Mutating a minibinder against a Schlafen AlbA-2 domain protein

The target is the Schlafen AlbA-2 domain-containing protein from Thiopseudomonas alkaliphila.

Target sequence: MRIIPYHESLTCEFKSDRWLLPLNTLIEAVICMANGSGGAIYLGVEDNGLISGLHPQHRDLQQLERLVCQYTLPHLVVKIEPLLQDSLVIAQIQIPISSVPIATIDGRYKRRQLQPNGEPECVKYRPTPAELQVDKTRVIGSI

Starting minibinder: MSAEALREIFELLDEVEETYRAQGNEEVLRAIAEDREAVRRGDREALRELARRYKSINDDLARVIRRVLEAQ

Predicted starting complex, target first:
């Protein structure tokens, strides 16, 4: 019985870990979700939905949580849980939507959006000065 | 395939290769070398597979490859 989505969407992304996903690629995928609508990344899943499992070097999921926090600006906290699917362990990375733009520590921004054909994508962008200078006392009035 | 698209693809492959070279994973480096040859040949089936493979690793690379496939 499959317990994860069959397809990617605005809120669901699959990431292969067969080649040991580089940390910078993982961070970019995480901020992409946070700057969009939030959602989940499934690490150890091929783009066609095939379960391939976590790389052995990614078994310490608490360490991955710490690295995501360390390499995002502002620091972003995510929850990472192991899932057992088809006798393989994968990771579900649960990513909250962020009210402020999240960057990599070297200042790059990405945001998840739907293409005209309905497929999800992560695109580079630059937040406006207004988006970066969120006034906490006015956030409620602006929504 | 346009010269600009090819240049962009090879630049992005260089970035991916640099990342995996730092890890010292010779098997992955060999696979990337084979992928470079597939790009040079322009084989549609191989490019389709590359777009799928690199989607997890480098979104920009996968996007450029898919746009090349759509233009053909």
């Amino acid at each position: 019985m499959r317990i994860i989505p069959y397809h990617e969407s605005l809120t669901c992304e699959f990431k292969s870990d067969r080649w040991l996903l580089p940390l910078n690629t993982l961070i970019e995928a995480v901020i992409c979700m946070a700057n969009g609508s939030g959602g989940a990344i499934y690490l150890g899943v091929e783009d066609n939905g095939l379960i391939s499992g976590l790389h052995p070097q990614h078994r310490d999921l608490q360490q991955l949580e710490r690295l995501v926090c360390q390499y995002t600006l502002p620091h972003l906290v995510v929850k990472i849980e192991p899932l057992l699917q088809d006798s393989l362990v994968i990771a579900q990375i649960q990513i909250p939507i962020s009210s402020v733009p999240i960057a990599t520590i070297d200042g790059r921004y990405k945001r998840r959006q739907l293409q005209p054909n309905g497929e999800p994508e992560c695109v580079k962008y630059r937040p406006t000065p207004a988006e970066l200078q969120v006034d906490k006392t006015r956030v409620i009035g602006s929504i | 395939m346009s010269a600009e698209a090819l240049r962009e693809i090879f630049e992005l492959l260089d970035e991916v290769e640099e990342t995996y070279r730092a890890q010292g994973n010779e098997e992955v480096l060999r696979a990337i070398a084979e992928d470079r040859e597939a790009v040079r040949r322009g084989d549609r089936e191989a490019l389709r597979e590359l777009a799928r493979r690199y989607k997890s690793i480098n979104d920009d690379l996968a996007r450029v490859i898919r746009r090349v496939l759509e233009a053909q």

All structures and outcomes here are computed predictions, with nothing measured at the bench.

1. The first design puts Asp60Tyr into the starting binder. Asp60, in helix 4, forms salt bridges with the target's Lys110 and Lys124. Computed binding stays about level, and the starting sequence remains the parent, the design on which the next mutation is made. Tyr60 finds no lasting partner, and several polar contacts nearby go too, which suggests that these salt bridges contribute little overall.

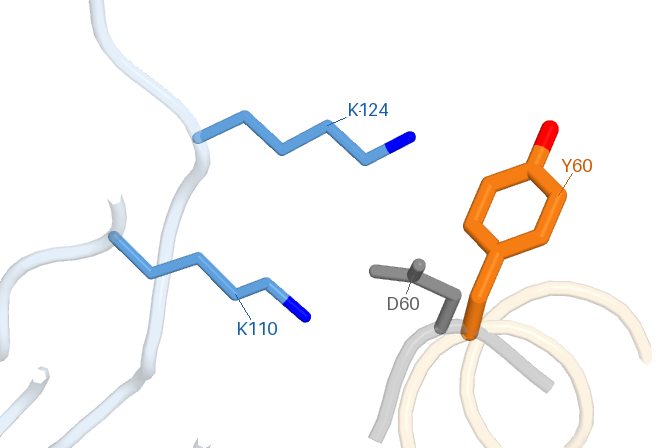
Asp60Tyr beside target Lys110 and Lys124, with the old side chain in gray, the new one in orange and target residues in blue. Each close-up shows one of several predicted models, with close polar atoms joined by dashes; only those that persist from model to model count as bonds in the text.

2. Ile57Pro changes the loop between helices 3 and 4, where Ile57 rests against target Trp19 and hydrogen bonds through its backbone to target Thr25. This design is predicted to bind better and becomes the parent. Pro57 keeps both contacts, while binder Asp59 and Asp60 each lose a salt bridge. With no contact added, a plausible explanation is that proline's ring holds the loop in a shape that suits the target.

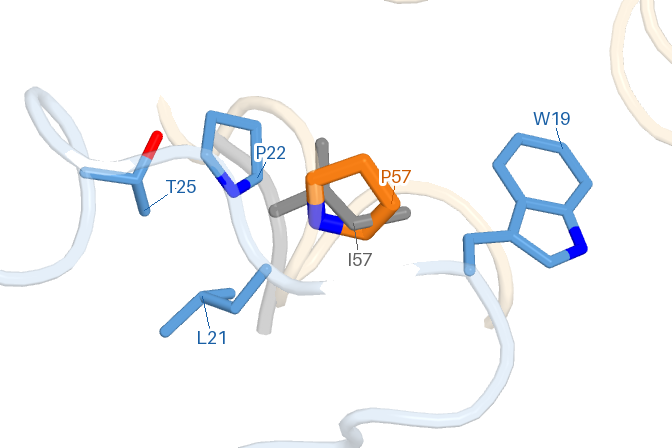
Ile57Pro with target Trp19, Leu21, Pro22 and Thr25.

3. Next is Lys55Leu, in helix 3. Lys55 makes a salt bridge with target Glu8, lies against target Asp47 and has a backbone hydrogen bond to target Lys15. Computed binding goes down sharply, so the parent stays. The variant cannot be placed on the target reliably. The likely problem is that leucine offers a greasy, uncharged side chain to an acidic patch that suits lysine.

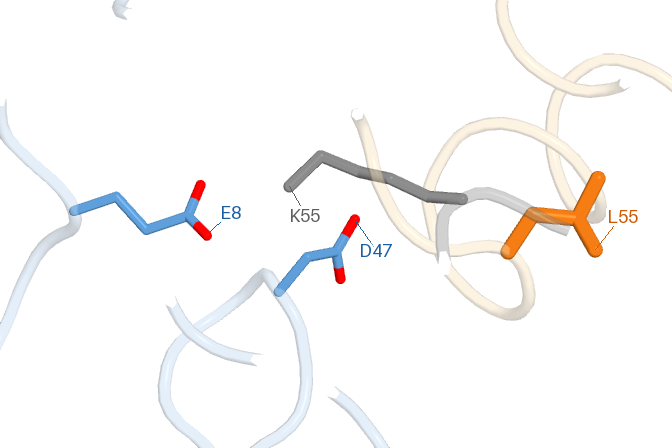
Lys55Leu overlaid on the parent's pose, with target Glu8 and Asp47.

4. Tyr20Phe removes a single hydroxyl from helix 1. Tyr20 sits against the target's Trp19 and Pro22 and hydrogen bonds to the backbone of its Leu20. The result is expected to be a much weaker binder and is dropped. No dependable binding mode emerges. Since the ring is retained, the hydroxyl appears to matter, perhaps by fixing the ring's position against this target loop.

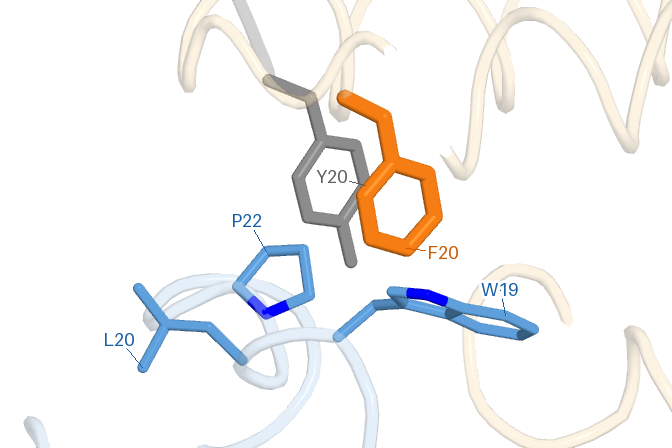
Tyr20Phe with target Trp19, Leu20 and Pro22.

5. Arg53Lys and Lys55Pro come together in helix 3. Arg53 leans on target Trp19, while Lys55 reaches target Glu8, Asp47 and the Lys15 region. The pair is predicted to bind far worse and is not kept. The placement of the binder becomes uncertain. Proline removes a positive charge and may distort the helix, and lysine lacks arginine's flat head group, but the two effects cannot be separated.

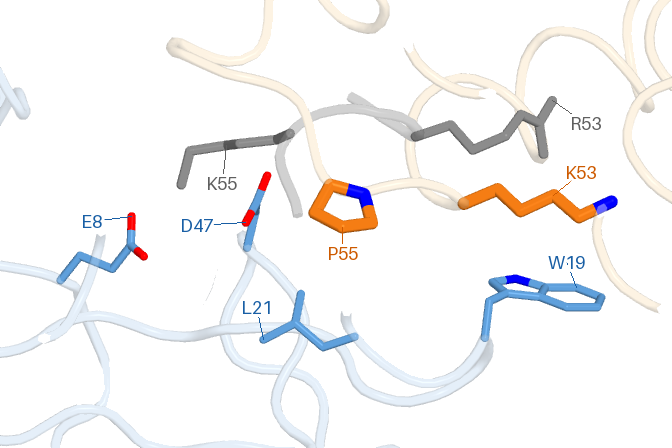
Arg53Lys and Lys55Pro with target Glu8, Trp19, Leu21 and Asp47.

6. Tyr20Glu puts an acid in place of the ring that contacts target Trp19, Pro22 and the Leu20 backbone. Computed binding goes down a long way, leaving the parent in place. Glu20 only grazes those residues, and binder Ile32, Arg53 and Tyr54 all lose touch with Trp19. A few polar contacts appear elsewhere without compensating. Tyr20 probably helps to organize the whole pocket around the target's tryptophan.

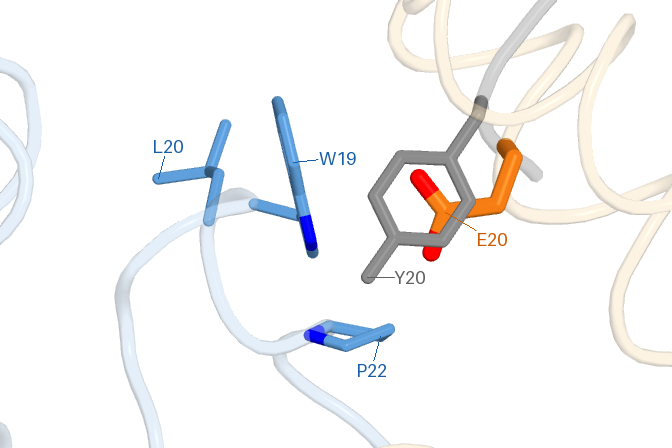
Tyr20Glu with target Trp19, Leu20 and Pro22.

7. In helix 2, Val28Trp enlarges a residue that touches target Trp19. This design is expected to be a far weaker binder, and Val28 stays. Trp28 still meets Trp19, but binder Ala31, Ile32 and Arg53 no longer do, and Asp60 gains a salt bridge to target Lys110. The bulky ring seems to crowd the target's tryptophan away from the rest of its pocket.

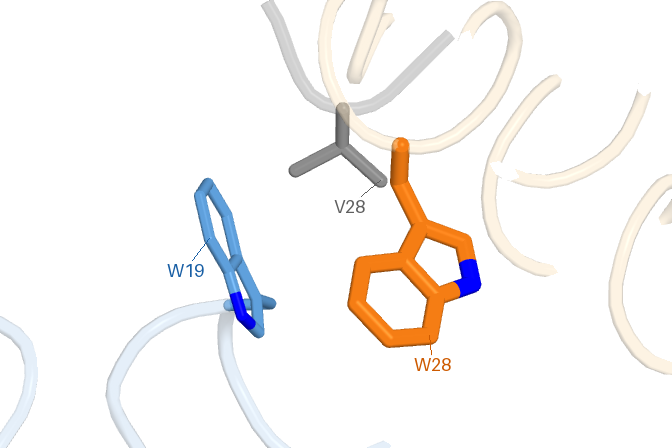
Val28Trp with target Trp19.

8. This design combines Pro57Val with Glu70Ala. Pro57 contacts target Trp19 and Thr25, whereas Glu70, in helix 4, has no persistent target partner. It is predicted to bind worse, and neither mutation is carried forward. Val57 keeps both contacts, Ala70 makes none, and binder Asp59 regains its salt bridge to target Lys15. The contacts don't explain the decline; a looser loop might, though Glu70Ala could also contribute.

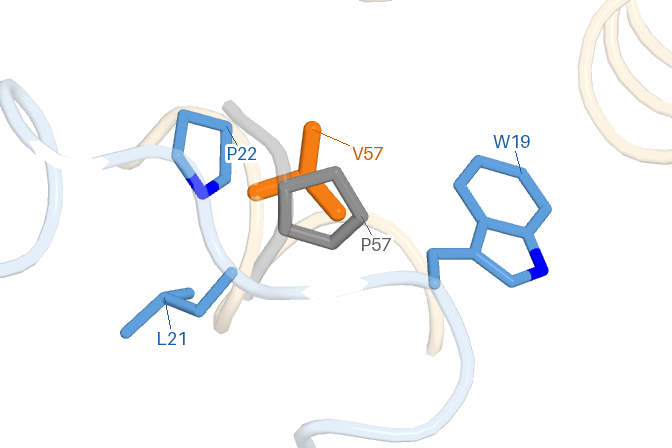
Pro57Val with target Trp19, Leu21 and Pro22.

9. Asp35Tyr in helix 2 is paired with Asp60Arg. In the parent, Asp35 just brushes target Trp19, and Asp60 is only loosely in touch with target Lys110. Computed binding goes down steeply, and the pair is discarded. There is no trustworthy pose to inspect. Arginine could be repelled by the target's lysines, and tyrosine could crowd the pocket's edge, so either may be responsible.

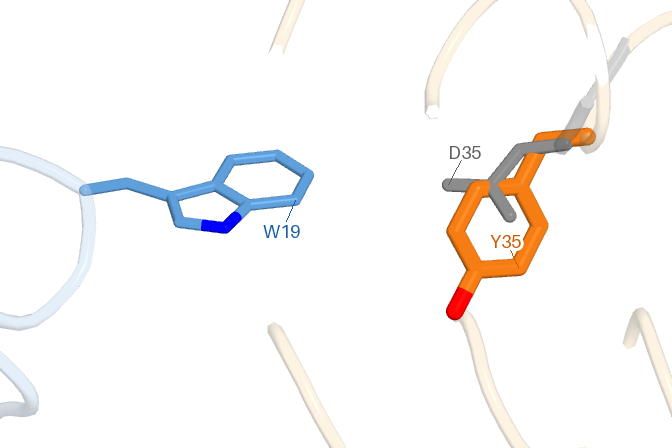
Asp35Tyr overlaid on the parent's pose, with target Trp19.

10. Tyr20Trp and Ala31Arg both add bulk. The two original residues touch target Trp19, and Tyr20 also contacts target Pro22 and the Leu20 backbone. A much weaker binder is expected, so the parent is unchanged. The modelled complex is too uncertain to read contacts from. Loss of the hydroxyl, overfilling of the pocket and a charge beside Trp19 are all possible causes.

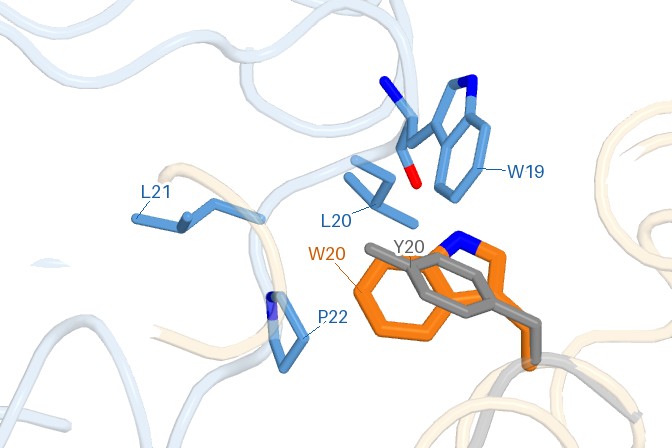
Tyr20Trp overlaid on the parent's pose, with target Trp19, Leu20, Leu21 and Pro22.

11. Pro57Glu replaces the loop proline, which lies against target Trp19 and has the backbone bond to target Thr25. The design is predicted to bind much worse and is set aside. Glu57 still reaches Trp19, but the Thr25 bond is gone, and polar contacts gained by binder Ser56 and Arg63 don't make up for it. A flexible, charged residue probably fits poorly beside this hydrophobic patch.

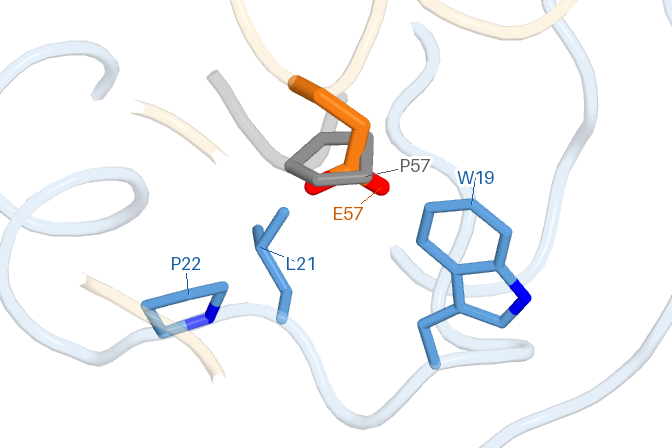
Pro57Glu with target Trp19, Leu21 and Pro22.

12. Asp35Glu adds one methylene to a side chain that only skims target Trp19. Computed binding goes down heavily, and Asp35 is retained. Glu35 has no stable target contact, and binder Ile32 comes off Trp19, even as Asp60 gains salt bridges to target Lys110 and Lys124. The short aspartate may support the pocket from within the binder, although the contacts hardly account for so large an effect.

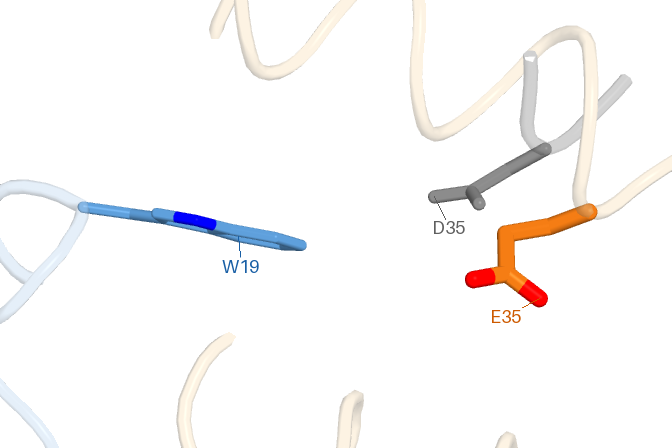
Asp35Glu with target Trp19.

13. Thr19Asp alters a helix 1 residue that rests on target Pro22. Computed binding goes up, making this the new parent. Asp19 keeps the Pro22 contact and adds a hydrogen bond to target Asn24, whose amide is a natural partner for a carboxylate. Binder Ser56 and Asp60 also pick up contacts with target Lys15 and Lys110. Those same two appeared with Tyr20Glu, so the Asn24 bond is the likelier source of the gain.

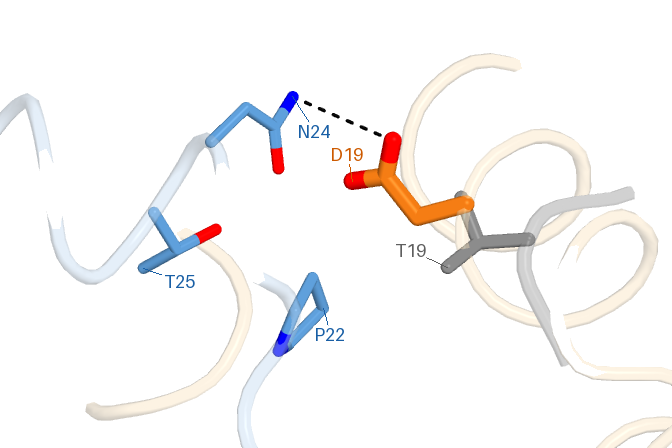
Thr19Asp with target Pro22, Asn24 and Thr25.

14. Asp35Phe places an aromatic ring where the aspartate makes glancing contact with target Trp19. This is expected to be a weaker binder than the parent and is not adopted. Phe35 never settles against the target. Binder Ala31 and Tyr54 lose Trp19, and Lys55 loses its backbone bond to target Lys15. As with glutamate, a larger residue here seems to disturb its neighbors.

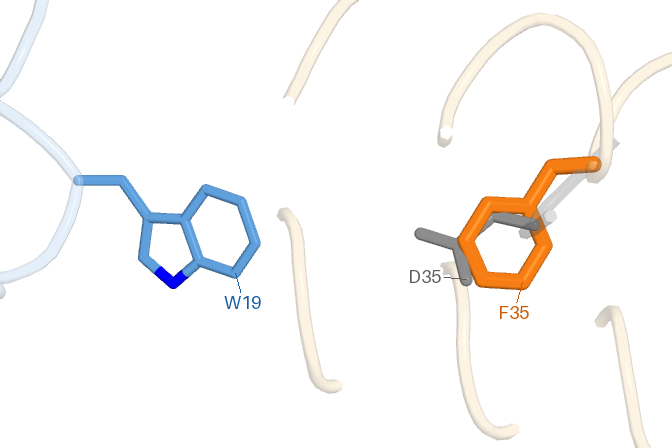
Asp35Phe with target Trp19.

15. Pro57Val now appears alone, in the parent carrying Asp19, where Pro57's steady contact is its backbone bond to target Thr25. It is predicted to bind far worse, so proline stays. Val57 preserves that bond, but binder Arg53 slips off target Trp19. Valine is therefore unfavorable here without Glu70Ala, which fits the idea that proline's effect on loop shape matters more than hydrophobicity alone.

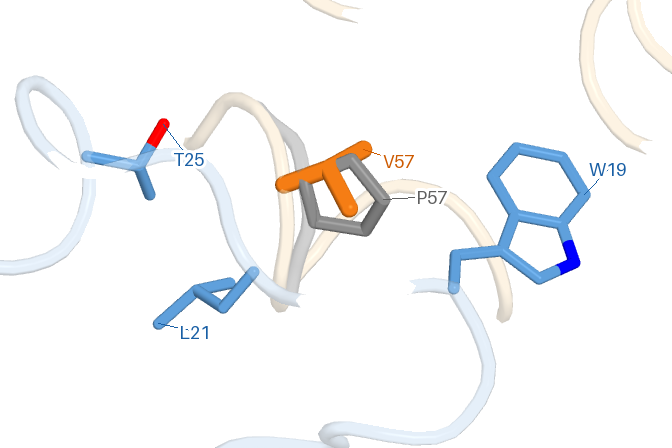
Pro57Val with target Trp19, Leu21 and Thr25.

16. Leu13Phe in helix 1 comes with Arg63Gln in helix 4. Leu13 has no regular target contact; Arg63 forms a salt bridge with target Glu121 and a hydrogen bond to the backbone of target Cys122. The design is expected to be a stronger binder, and both mutations enter the parent. Phe13 stays away from the target, and Gln63 keeps only the Cys122 bond. Binder Asp60 gains a salt bridge to target Lys124 but nears the like-charged target Glu28, while Ser56 loses its bond to target Lys15. Better core packing or less positive charge near the target's lysines might help, but neither mutation can be credited alone.

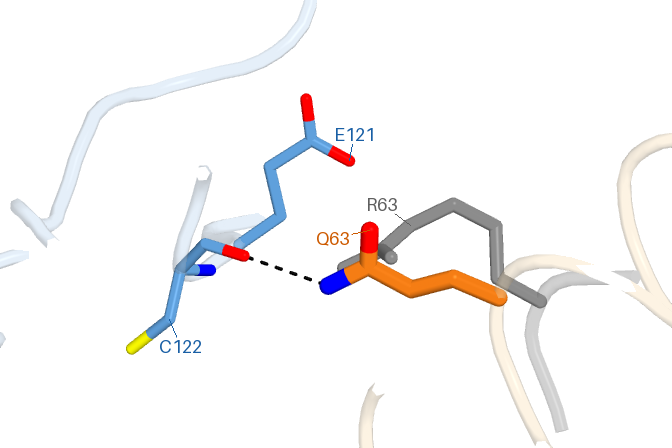
Arg63Gln with target Glu121 and Cys122.

17. Tyr20Leu swaps the aromatic side chain, which in this parent lies against target Trp19 and Pro22, for a branched aliphatic one. Computed binding goes down drastically, and the mutation is rejected. No convincing docked arrangement is found. Taken with the phenylalanine and glutamate results, this suggests that the site wants tyrosine's particular combination of a flat ring and a polar tip.

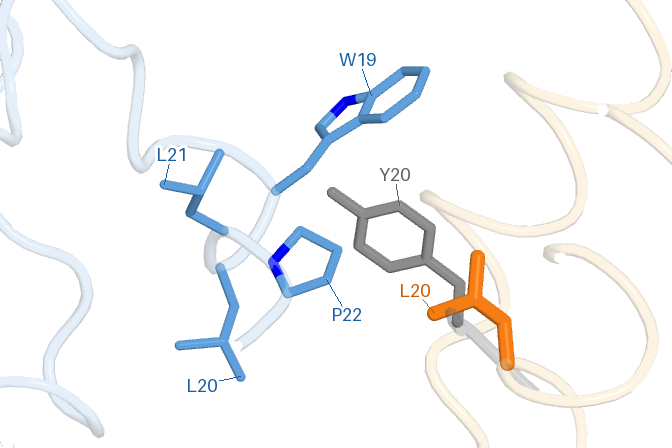
Tyr20Leu overlaid on the parent's pose, with target Trp19, Leu20, Leu21 and Pro22.

18. Arg53Phe and Pro57Trp introduce aromatics at two positions that touch target Trp19, with Pro57 also bonded to target Thr25. The pair is predicted to bind much worse, and the parent stands. Phe53 still meets Trp19, and Trp57 spreads over target Ser16, Asp17, Trp19, Leu21 and Pro22. However, the Thr25 bond disappears, binder Asp19 loses target Asn24, and binder Gln23 loses target Leu20. The added bulk probably shifts the binder out of register, though the mutations share the suspicion.

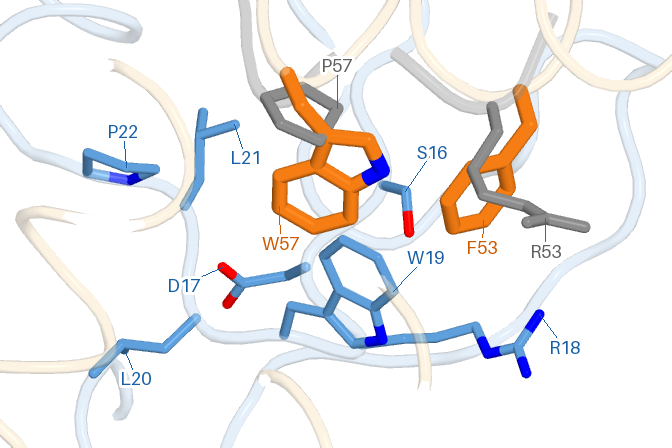
Arg53Phe and Pro57Trp with the target loop from Ser16 to Pro22.

The best design overall is number 16, which carries Leu13Phe, Thr19Asp, Ile57Pro and Arg63Gln. It is predicted to bind far better than the starting sequence, and its interface is modelled with confidence.

Final sequence: MSAEALREIFELFDEVEEDYRAQGNEEVLRAIAEDREAVRRGDREALRELARRYKSPNDDLAQVIRRVLEAQ

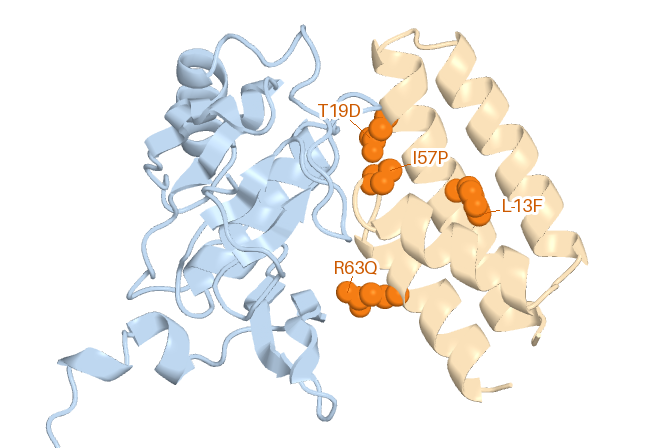
The final complex, with the target in pale blue, the binder in pale orange and side chains that differ from the start as orange spheres.

Above all, the predictions favor a snug pocket for the target's Trp19, built from binder Tyr20, Val28, Ala31, Ile32, Arg53, Tyr54 and Pro57. They favor tyrosine specifically at binder position 20, a compact hydrophobic residue at 28 and proline at 57, whose backbone also bonds to target Thr25. Aspartate at 35 beats every replacement tried despite its marginal contact.

Around that pocket, the favored binder has Asp19 reaching target Asn24, Gln23 on target Leu20, Ser56 on target Ser16, and a positive Lys55 facing target Glu8 and Glu13. Helix 4 looks more forgiving: tyrosine is tolerated at 60, and glutamine at 63, tested only together with Phe13, keeps the bond to target Cys122.

The things to avoid, by these predictions, are extra bulk or acidic substitutions in the pocket lining, removing the charge at 55, and accepting peripheral salt bridges at the cost of the fit around the target's Trp19.